# Shaping a minibinder against an electron transfer flavoprotein subunit

Our target is a protein of the electron transfer flavoprotein subunit alpha/FixB family, from Pseudomonadota, and the sequence may be just one domain of it.

Here is the target: MTDRKNILMVAAEKQAEALRMASGLTLLDDAVRIVAWGKLPDEPAVAEQMEALAFAEVPLDELEASSSGMGVLARQIIDNDVVFIV

And here is our starting binder, 64 residues long: DVLDKSDFVLITRKRDEKTGNFYALVELYPKGSSTPSKEIIVDLGPDDSMDEDLIATVTYLLEN

Backbone model:
Amino acid sequence: MTDRKNILMVAAEKQAEALRMASGLTLLDDAVRIVAWGKLPDEPAVAEQMEALAFAEVPLDELEASSSGMGVLARQIIDNDVVFIV
Amino acid sequence: DVLDKSDFVLITRKRDEKTGNFYALVELYPKGSSTPSKEIIVDLGPDDSMDEDLIATVTYLLEN
């Protein structure tokens, strides 16, 4: 049994930075997944990181910044060992 | 005004070895800092059943 941590990256305000951090975390032995709090902006920095994350097969879900999205986010927070909010 | 100054927030779930209770350690990292400026402890209870307080804390952080 491995000591791998499940890491949740919540991209809330600094979406490009959050995705960049998630990409760096994939170099470790931990499992990384991403939740975008709201729609990711259509800009080159985000698109570049999305391509890298897709190649690395990192799961990414965009959630509504609403009460319904918070329900999903709550389950994600509970299910992960480490949570970043950026 | 404290939560507005964070570059990112880090949340880790921990267990107090003395009491056996779970808690969430919420660390606020200011811009340009590798050390947290503030730590918030959210009690989660003996069987990790008090997660509603953690969700309320996260909701507050996302709205501010």
């Amino acid at each position: 049994m491995t000591d791998r941590k499940n890491i949740l990256m919540v991209a809330a305000e600094k979406q490009a930075e959050a995705l960049r951090m998630a990409s760096g975390l994939t170099l470790l032995d931990d499992a990384v997944r991403i939740v975008a709090w709201g729609k990711l902006p259509d800009e080159p920095a985000v698109a570049e990181q999305m391509e890298a994350l897709a190649f690395a097969e990192v799961p990414l879900d965009e959630l509504e910044a609403s009460s319904s999205g918070m329900g999903v986010l709550a389950r994600q927070i509970i299910d992960n060992d480490v949570v970043f909010i950026v | 005004d404290v939560l507005d100054k964070s570059d990112f927030v880090l949340i880790t779930r921990k267990r107090d070895e003395k009491t056996g209770n779970f808690y969430a350690l919420v660390e606020l990292y200011p811009k340009g800092s590798s050390t947290p400026s503030k730590e918030i402890i959210v009690d989660l209870g003996p069987d990790d059943s008090m997660d509603e307080d953690l969700i309320a804390t996260v909701t507050y952080l996302l709205e501010n």

The site includes the target's strand from Val82 to Val86 and its helix from Met70 to Asp79, along with Trp37 and a loop carrying Glu13 and Lys14. The binder pairs its first strand with that target strand and lays its helix against the target helix.

All the structures we discuss are computed, and the effect of each replacement is inferred from those predictions rather than measured. Each mutant is made from the running best and compared with it.

## The paired strand and the binder's loops

We begin with V9I. The binder's Val9 makes a backbone hydrogen bond with the backbone of target Ile85. When V9I is introduced, the predicted complex is about as tight as before. Ile9 keeps the bond and adds side-chain contact with Ile85, apparently to little benefit, so we stay with valine.

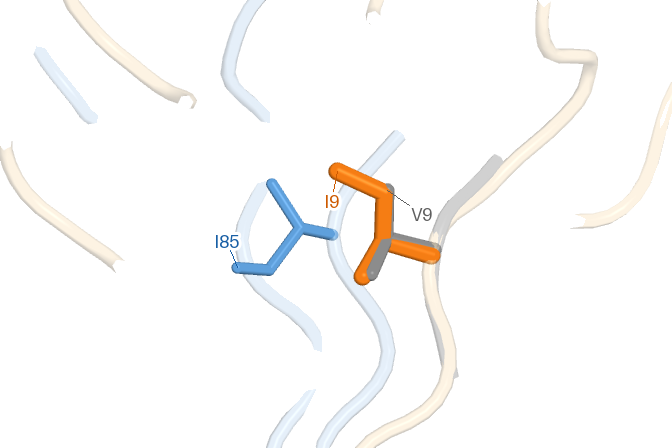
V9I beside target Ile85, with the old side chain in gray, the new one in orange and the target in blue. Only one of the repeated predictions is pictured each time, with dashes for its possible hydrogen bonds; the discussion ignores those that don't recur across predictions.

K31L changes a binder loop lysine that only grazes target Lys14. Its predicted standing against the running best is a tie, and it is not kept. Leu31 makes no lasting contact with the target, which suggests that this position is too peripheral to matter much.

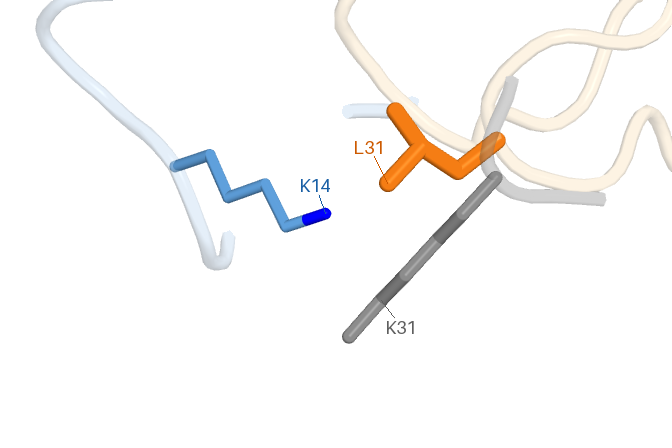
K31L, shown with target Lys14.

Now take L10K, where the binder's leucine rests on target Phe84. With L10K in place, the binder is expected to match the running best. Lys10 lies against target Val82 and Phe84, so its hydrocarbon stem may stand in for leucine. The starting design remains our reference.

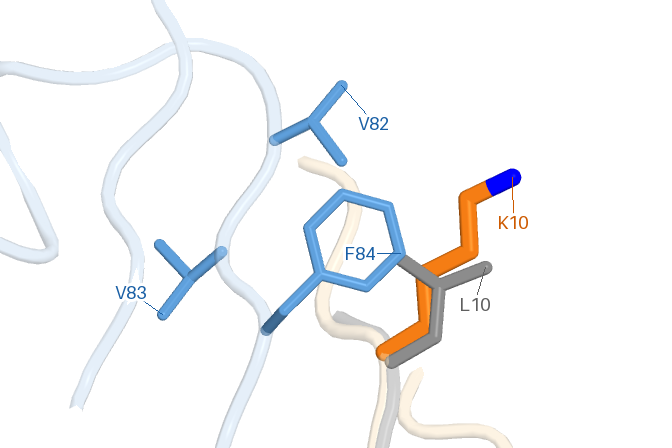
L10K alongside target Val82, Val83 and Phe84.

D48L replaces a binder loop aspartate that has no stable partner on the target. When it is introduced, the modelled complex is tighter. Leu48 settles on target Ile78, and its backbone hydrogen-bonds to target Arg75. Elsewhere, binder Leu54 picks up target Ala74. The likely gain comes from covering a hydrophobic patch that a carboxylate suits poorly. We carry D48L forward.

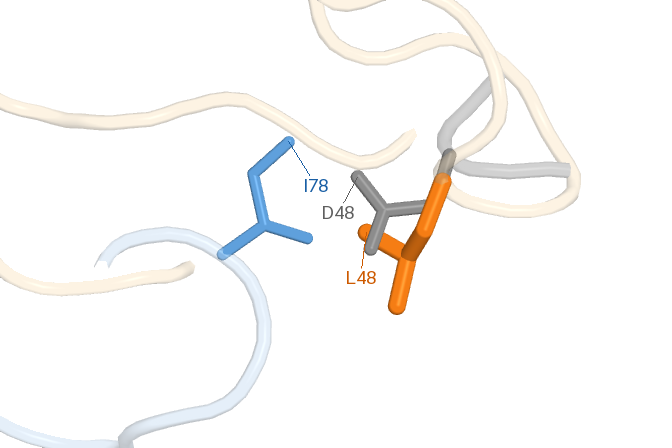
D48L near target Ile78, with the old binder laid onto the new pose.

In I11V, we shorten a binder isoleucine that touches target Ile77 and pairs with the backbone of target Val83. Set against the running best, this mutant is predicted to draw level. Val11 preserves both interactions, so a smaller beta-branched side chain seems sufficient. We retain Ile11.

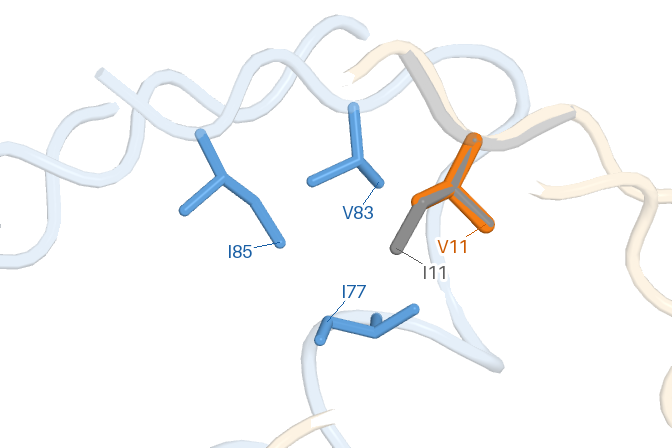
I11V among target Ile77, Val83 and Ile85.

I11H/S49E/I55L changes that same Ile11, together with binder Ser49, which brushes target Arg75, and binder Ile55, which sits on target Met70 and Ala74. With these in place, the binder is predicted to fall far below the running best.

His11 only skims target Asp81 and Val82, Glu49 has no settled contact, and Leu55 keeps target Met70 alone. The pose shifts, and target Val83 now pairs with binder Leu10. A polar ring at position 11 may push the strand out of register, but we cannot separate the three replacements.

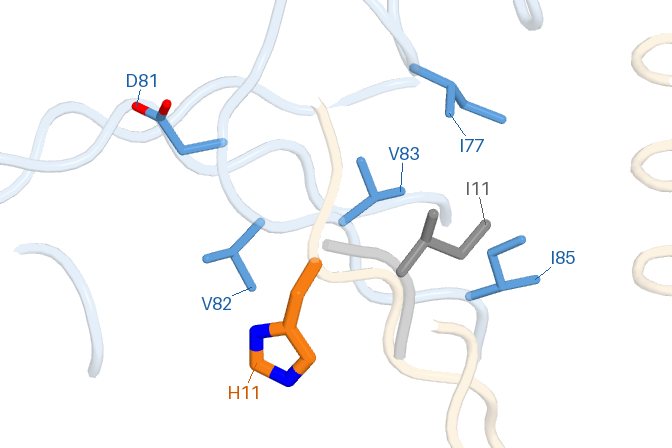
I11H with target Ile77, Asp81, Val82, Val83 and Ile85.

## The edges of the interface

L62W sits near the end of the binder's helix, where leucine leans on target Trp37. When it is introduced, the computed complex is weaker. Trp62 reaches target Ala12 and Ile85 as well as Trp37, but binder Val58 loses target Ile77. Perhaps the bulky ring makes its own contacts at the expense of the helix's fit.

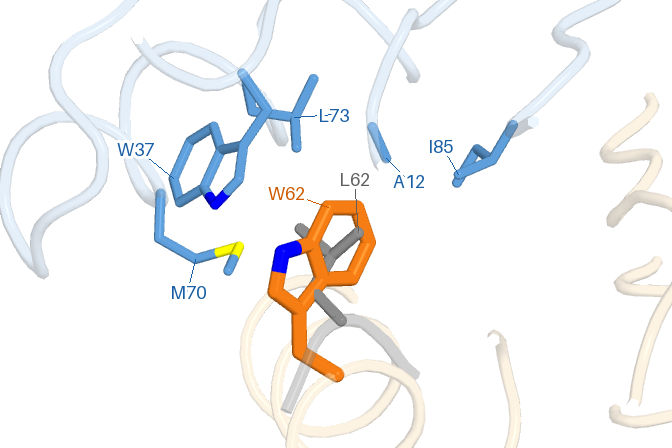
L62W amid target Ala12, Trp37, Met70, Leu73 and Ile85.

D4S takes us to the binder's N-terminal loop. Asp4 hydrogen-bonds through its backbone to target Glu13, with the two negative charges close together. In the predicted ranking, this mutant outperforms the running best. Ser4 has only a glancing contact with Glu13, while binder Leu3 now rests against that glutamate. Relief of charge repulsion probably outweighs the lost hydrogen bond. D4S joins D48L in the running best.

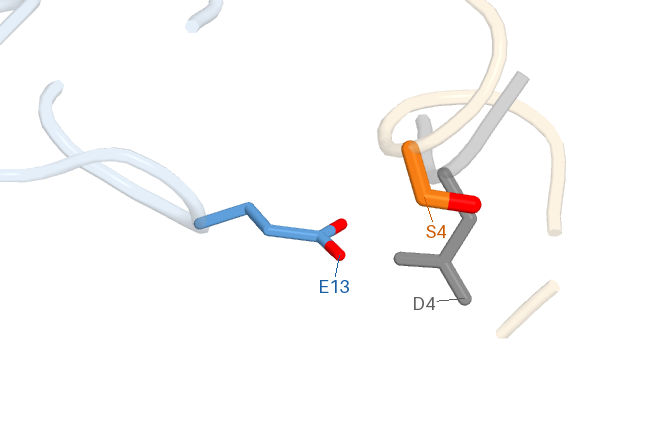
D4S next to target Glu13.

L44F lies in the binder's third strand, where leucine contacts target Ile78. With L44F in place, the binder is expected to underperform the running best. Phe44 still meets Ile78, but binder Asp51 loses its salt bridge to target Arg75, and binder Ile55 leaves target Ala74. The larger ring seems to disturb the neighbouring contacts along the target helix.

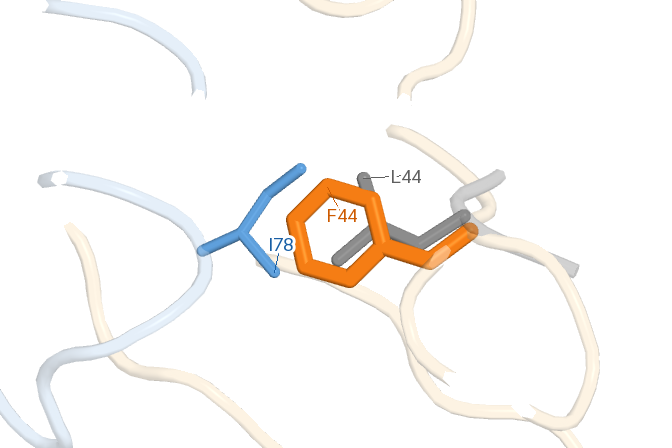
L44F beside target Ile78.

## Across the target's strand and helix

Consider V9L/L48F/I55V. Binder Val9 pairs with target Ile85, binder Leu48 engages target Arg75 and Ile78, and binder Ile55 covers target Met70 and Ala74. When these replacements are introduced, the predicted complex is far weaker.

Leu9 keeps its pairing and adds side-chain contact with Ile85, and Val55 retains its partners, but Phe48 loses its hold on the target. That makes position 48 a plausible cause, although this mutant does not isolate it.

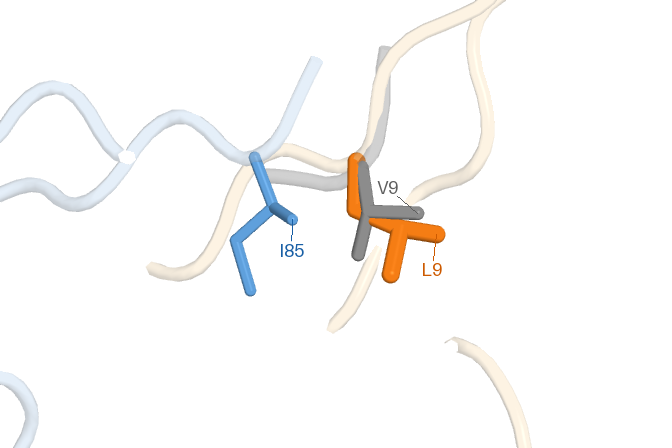
V9L, shown with target Ile85.

L10R returns to the binder leucine lying on target Phe84. Its computed standing is below the running best. Arg10 touches target Val82 and Phe84, just as lysine did without penalty in an earlier background. The contacts do not explain the difference, and positive charge alone is not a sufficient answer.

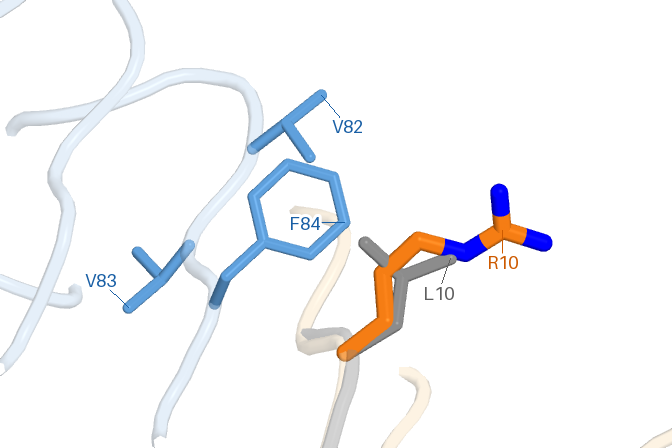
L10R alongside target Val82, Val83 and Phe84.

D7G/L48A/D51G trims three binder residues. The backbone of Asp7 bonds to target Lys14, Leu48 meets target Arg75 and Ile78, and Asp51 forms a salt bridge with that arginine. With all three replacements in place, the binder is predicted to trail the running best by a wide margin.

The glycines make only faint contacts and Ala48 has no stable one. Binder Ile11 and Leu44 also come away from the target helix. Lost packing, the lost salt bridge and a more flexible backbone could all contribute.

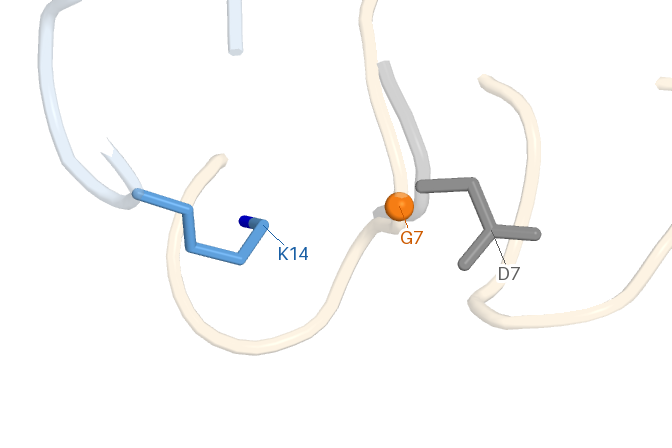
D7G near target Lys14.

D1S/V9I/V58L spans the binder. Its Asp1 sits near the like charge of target Glu13, its Val9 pairs with target Ile85, and its Val58 touches target Met70 and Ile77. When this set is introduced, the modelled complex is tighter.

Ser1 now hydrogen-bonds to Glu13, as does the backbone of binder Ser4. Ile9 keeps the strand pairing, and Leu58 spreads across target Met70, Leu73, Ala74 and Ile77. Since V9I alone made little difference earlier, reduced repulsion and fuller helix packing are the likelier explanations, though we cannot divide the credit. All three replacements go forward.

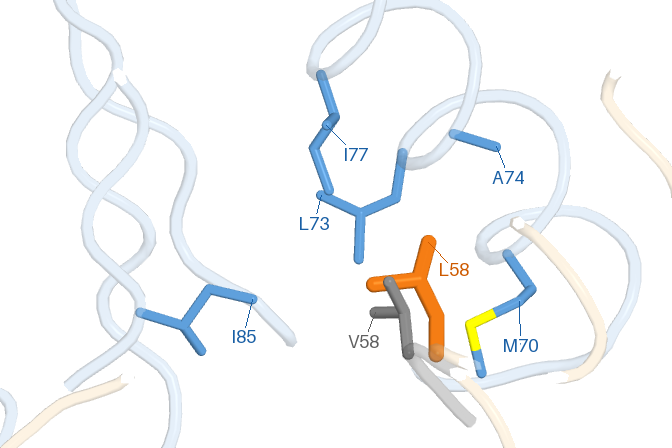
V58L with target Met70, Leu73, Ala74, Ile77 and Ile85.

In I11L/L44R/L62V, the binder's original Ile11 contacts target Ile77 and pairs with target Val83, its Leu44 rests on target Ile78, and its Leu62 meets target Trp37. The prediction places this mutant far behind the running best.

Leu11 keeps the backbone pairing but leans on Val83 instead of Ile77. Arg44 hardly reaches Ile78, and Val62 has no persistent contact. Each position gives up a hydrophobic partner, so the damage may well be shared.

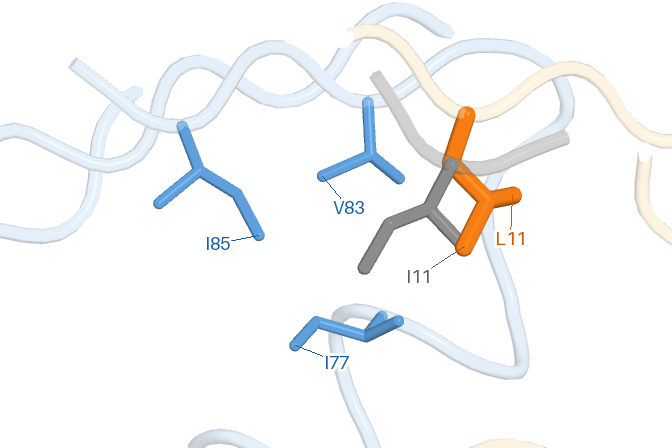
I11L among target Ile77, Val83 and Ile85.

L54H changes a leucine in the binder's helix that nestles against target Ala74, Ile77 and Ile78. With L54H in place, the binder is expected to do far worse than the running best. His54 retains only Ile78, and neighbouring binder Ile55 loses target Gly71 and Ala74. A flat, polar imidazole is probably a poor fit for this aliphatic surface, and burying it means stripping away its water.

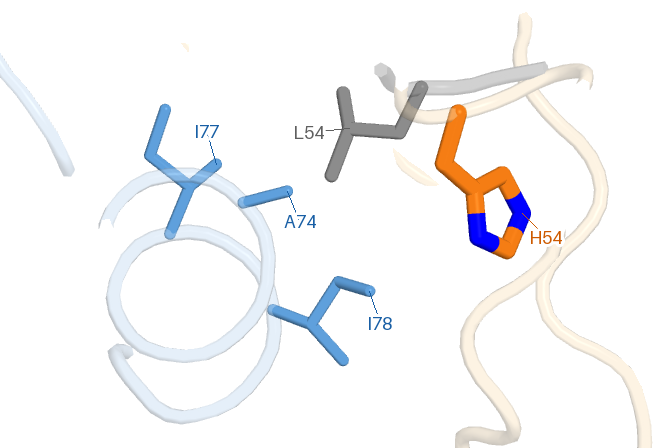
L54H facing target Ala74, Ile77 and Ile78.

I9E alters the binder residue whose backbone pairs with target Ile85. When it is introduced, the predicted complex is far weaker. No reliable binding arrangement emerges, so we cannot describe new contacts. Glutamate has the same backbone atoms to offer, but it favors strands less than valine or isoleucine, and it would put a charge beside a hydrophobic side chain. Either could undermine the pairing.

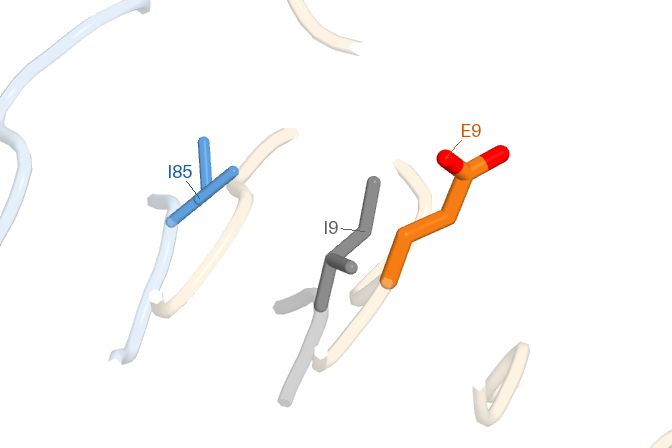
I9E beside target Ile85, with the mutant laid onto the earlier design's pose.

R13K lies further along that binder strand. Arg13 hydrogen-bonds to the backbone of target Ile78 and Asn80 and forms a salt bridge with target Asp81. Against the running best, the computed result is about even. Lys13 keeps the hydrogen bonds and rests against Ile78, without the salt bridge. Either long, positive side chain appears able to serve here, and we keep arginine.

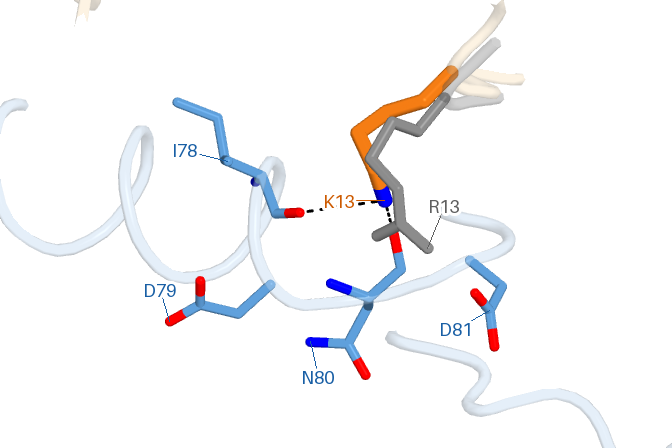
R13K with target Ile78, Asp79, Asn80 and Asp81.

## The whole interface

The best design overall carries D1S/D4S/V9I/D48L/V58L. It is predicted to bind far better than the start, and its interface is modelled with confidence.

Here is its sequence: SVLSKSDFILITRKRDEKTGNFYALVELYPKGSSTPSKEIIVDLGPDLSMDEDLIATLTYLLEN

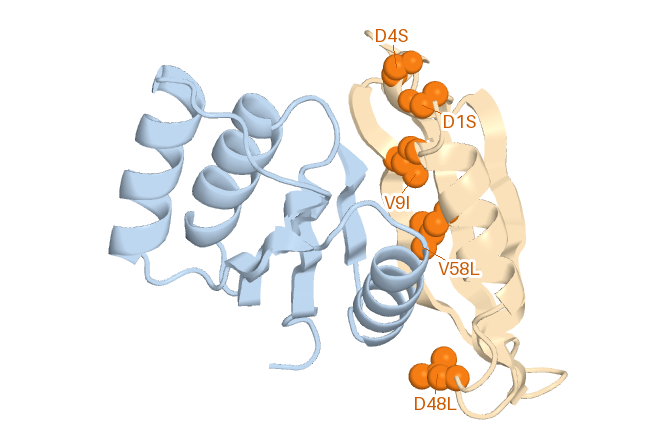
The whole final complex, with the target in pale blue, the binder in pale orange and the side chains that differ from the start as orange spheres.

So what does this target want? The predictions favor a binder strand whose positions 9 and 11 pair with target Ile85 and Val83, with valine or isoleucine at each. Binder Phe8 and Leu10 cover target Phe84, and arginine or lysine at position 13 meets the end of the target helix.

Against that helix, they favor aliphatic side chains: leucines at binder positions 44, 48, 54 and 58 and isoleucine at 55, with binder Asp51 facing target Arg75 and binder Leu62 on target Trp37. The evidence for positions 51, 55 and 58 comes only from combined replacements. Near target Glu13, they favor a small, neutral residue such as serine over aspartate.

They argue against glutamate at binder position 9, arginine at 10, histidine at 54, and larger aromatic rings at 44 or 62, where a side chain can keep or extend its own contacts while its neighbours lose theirs.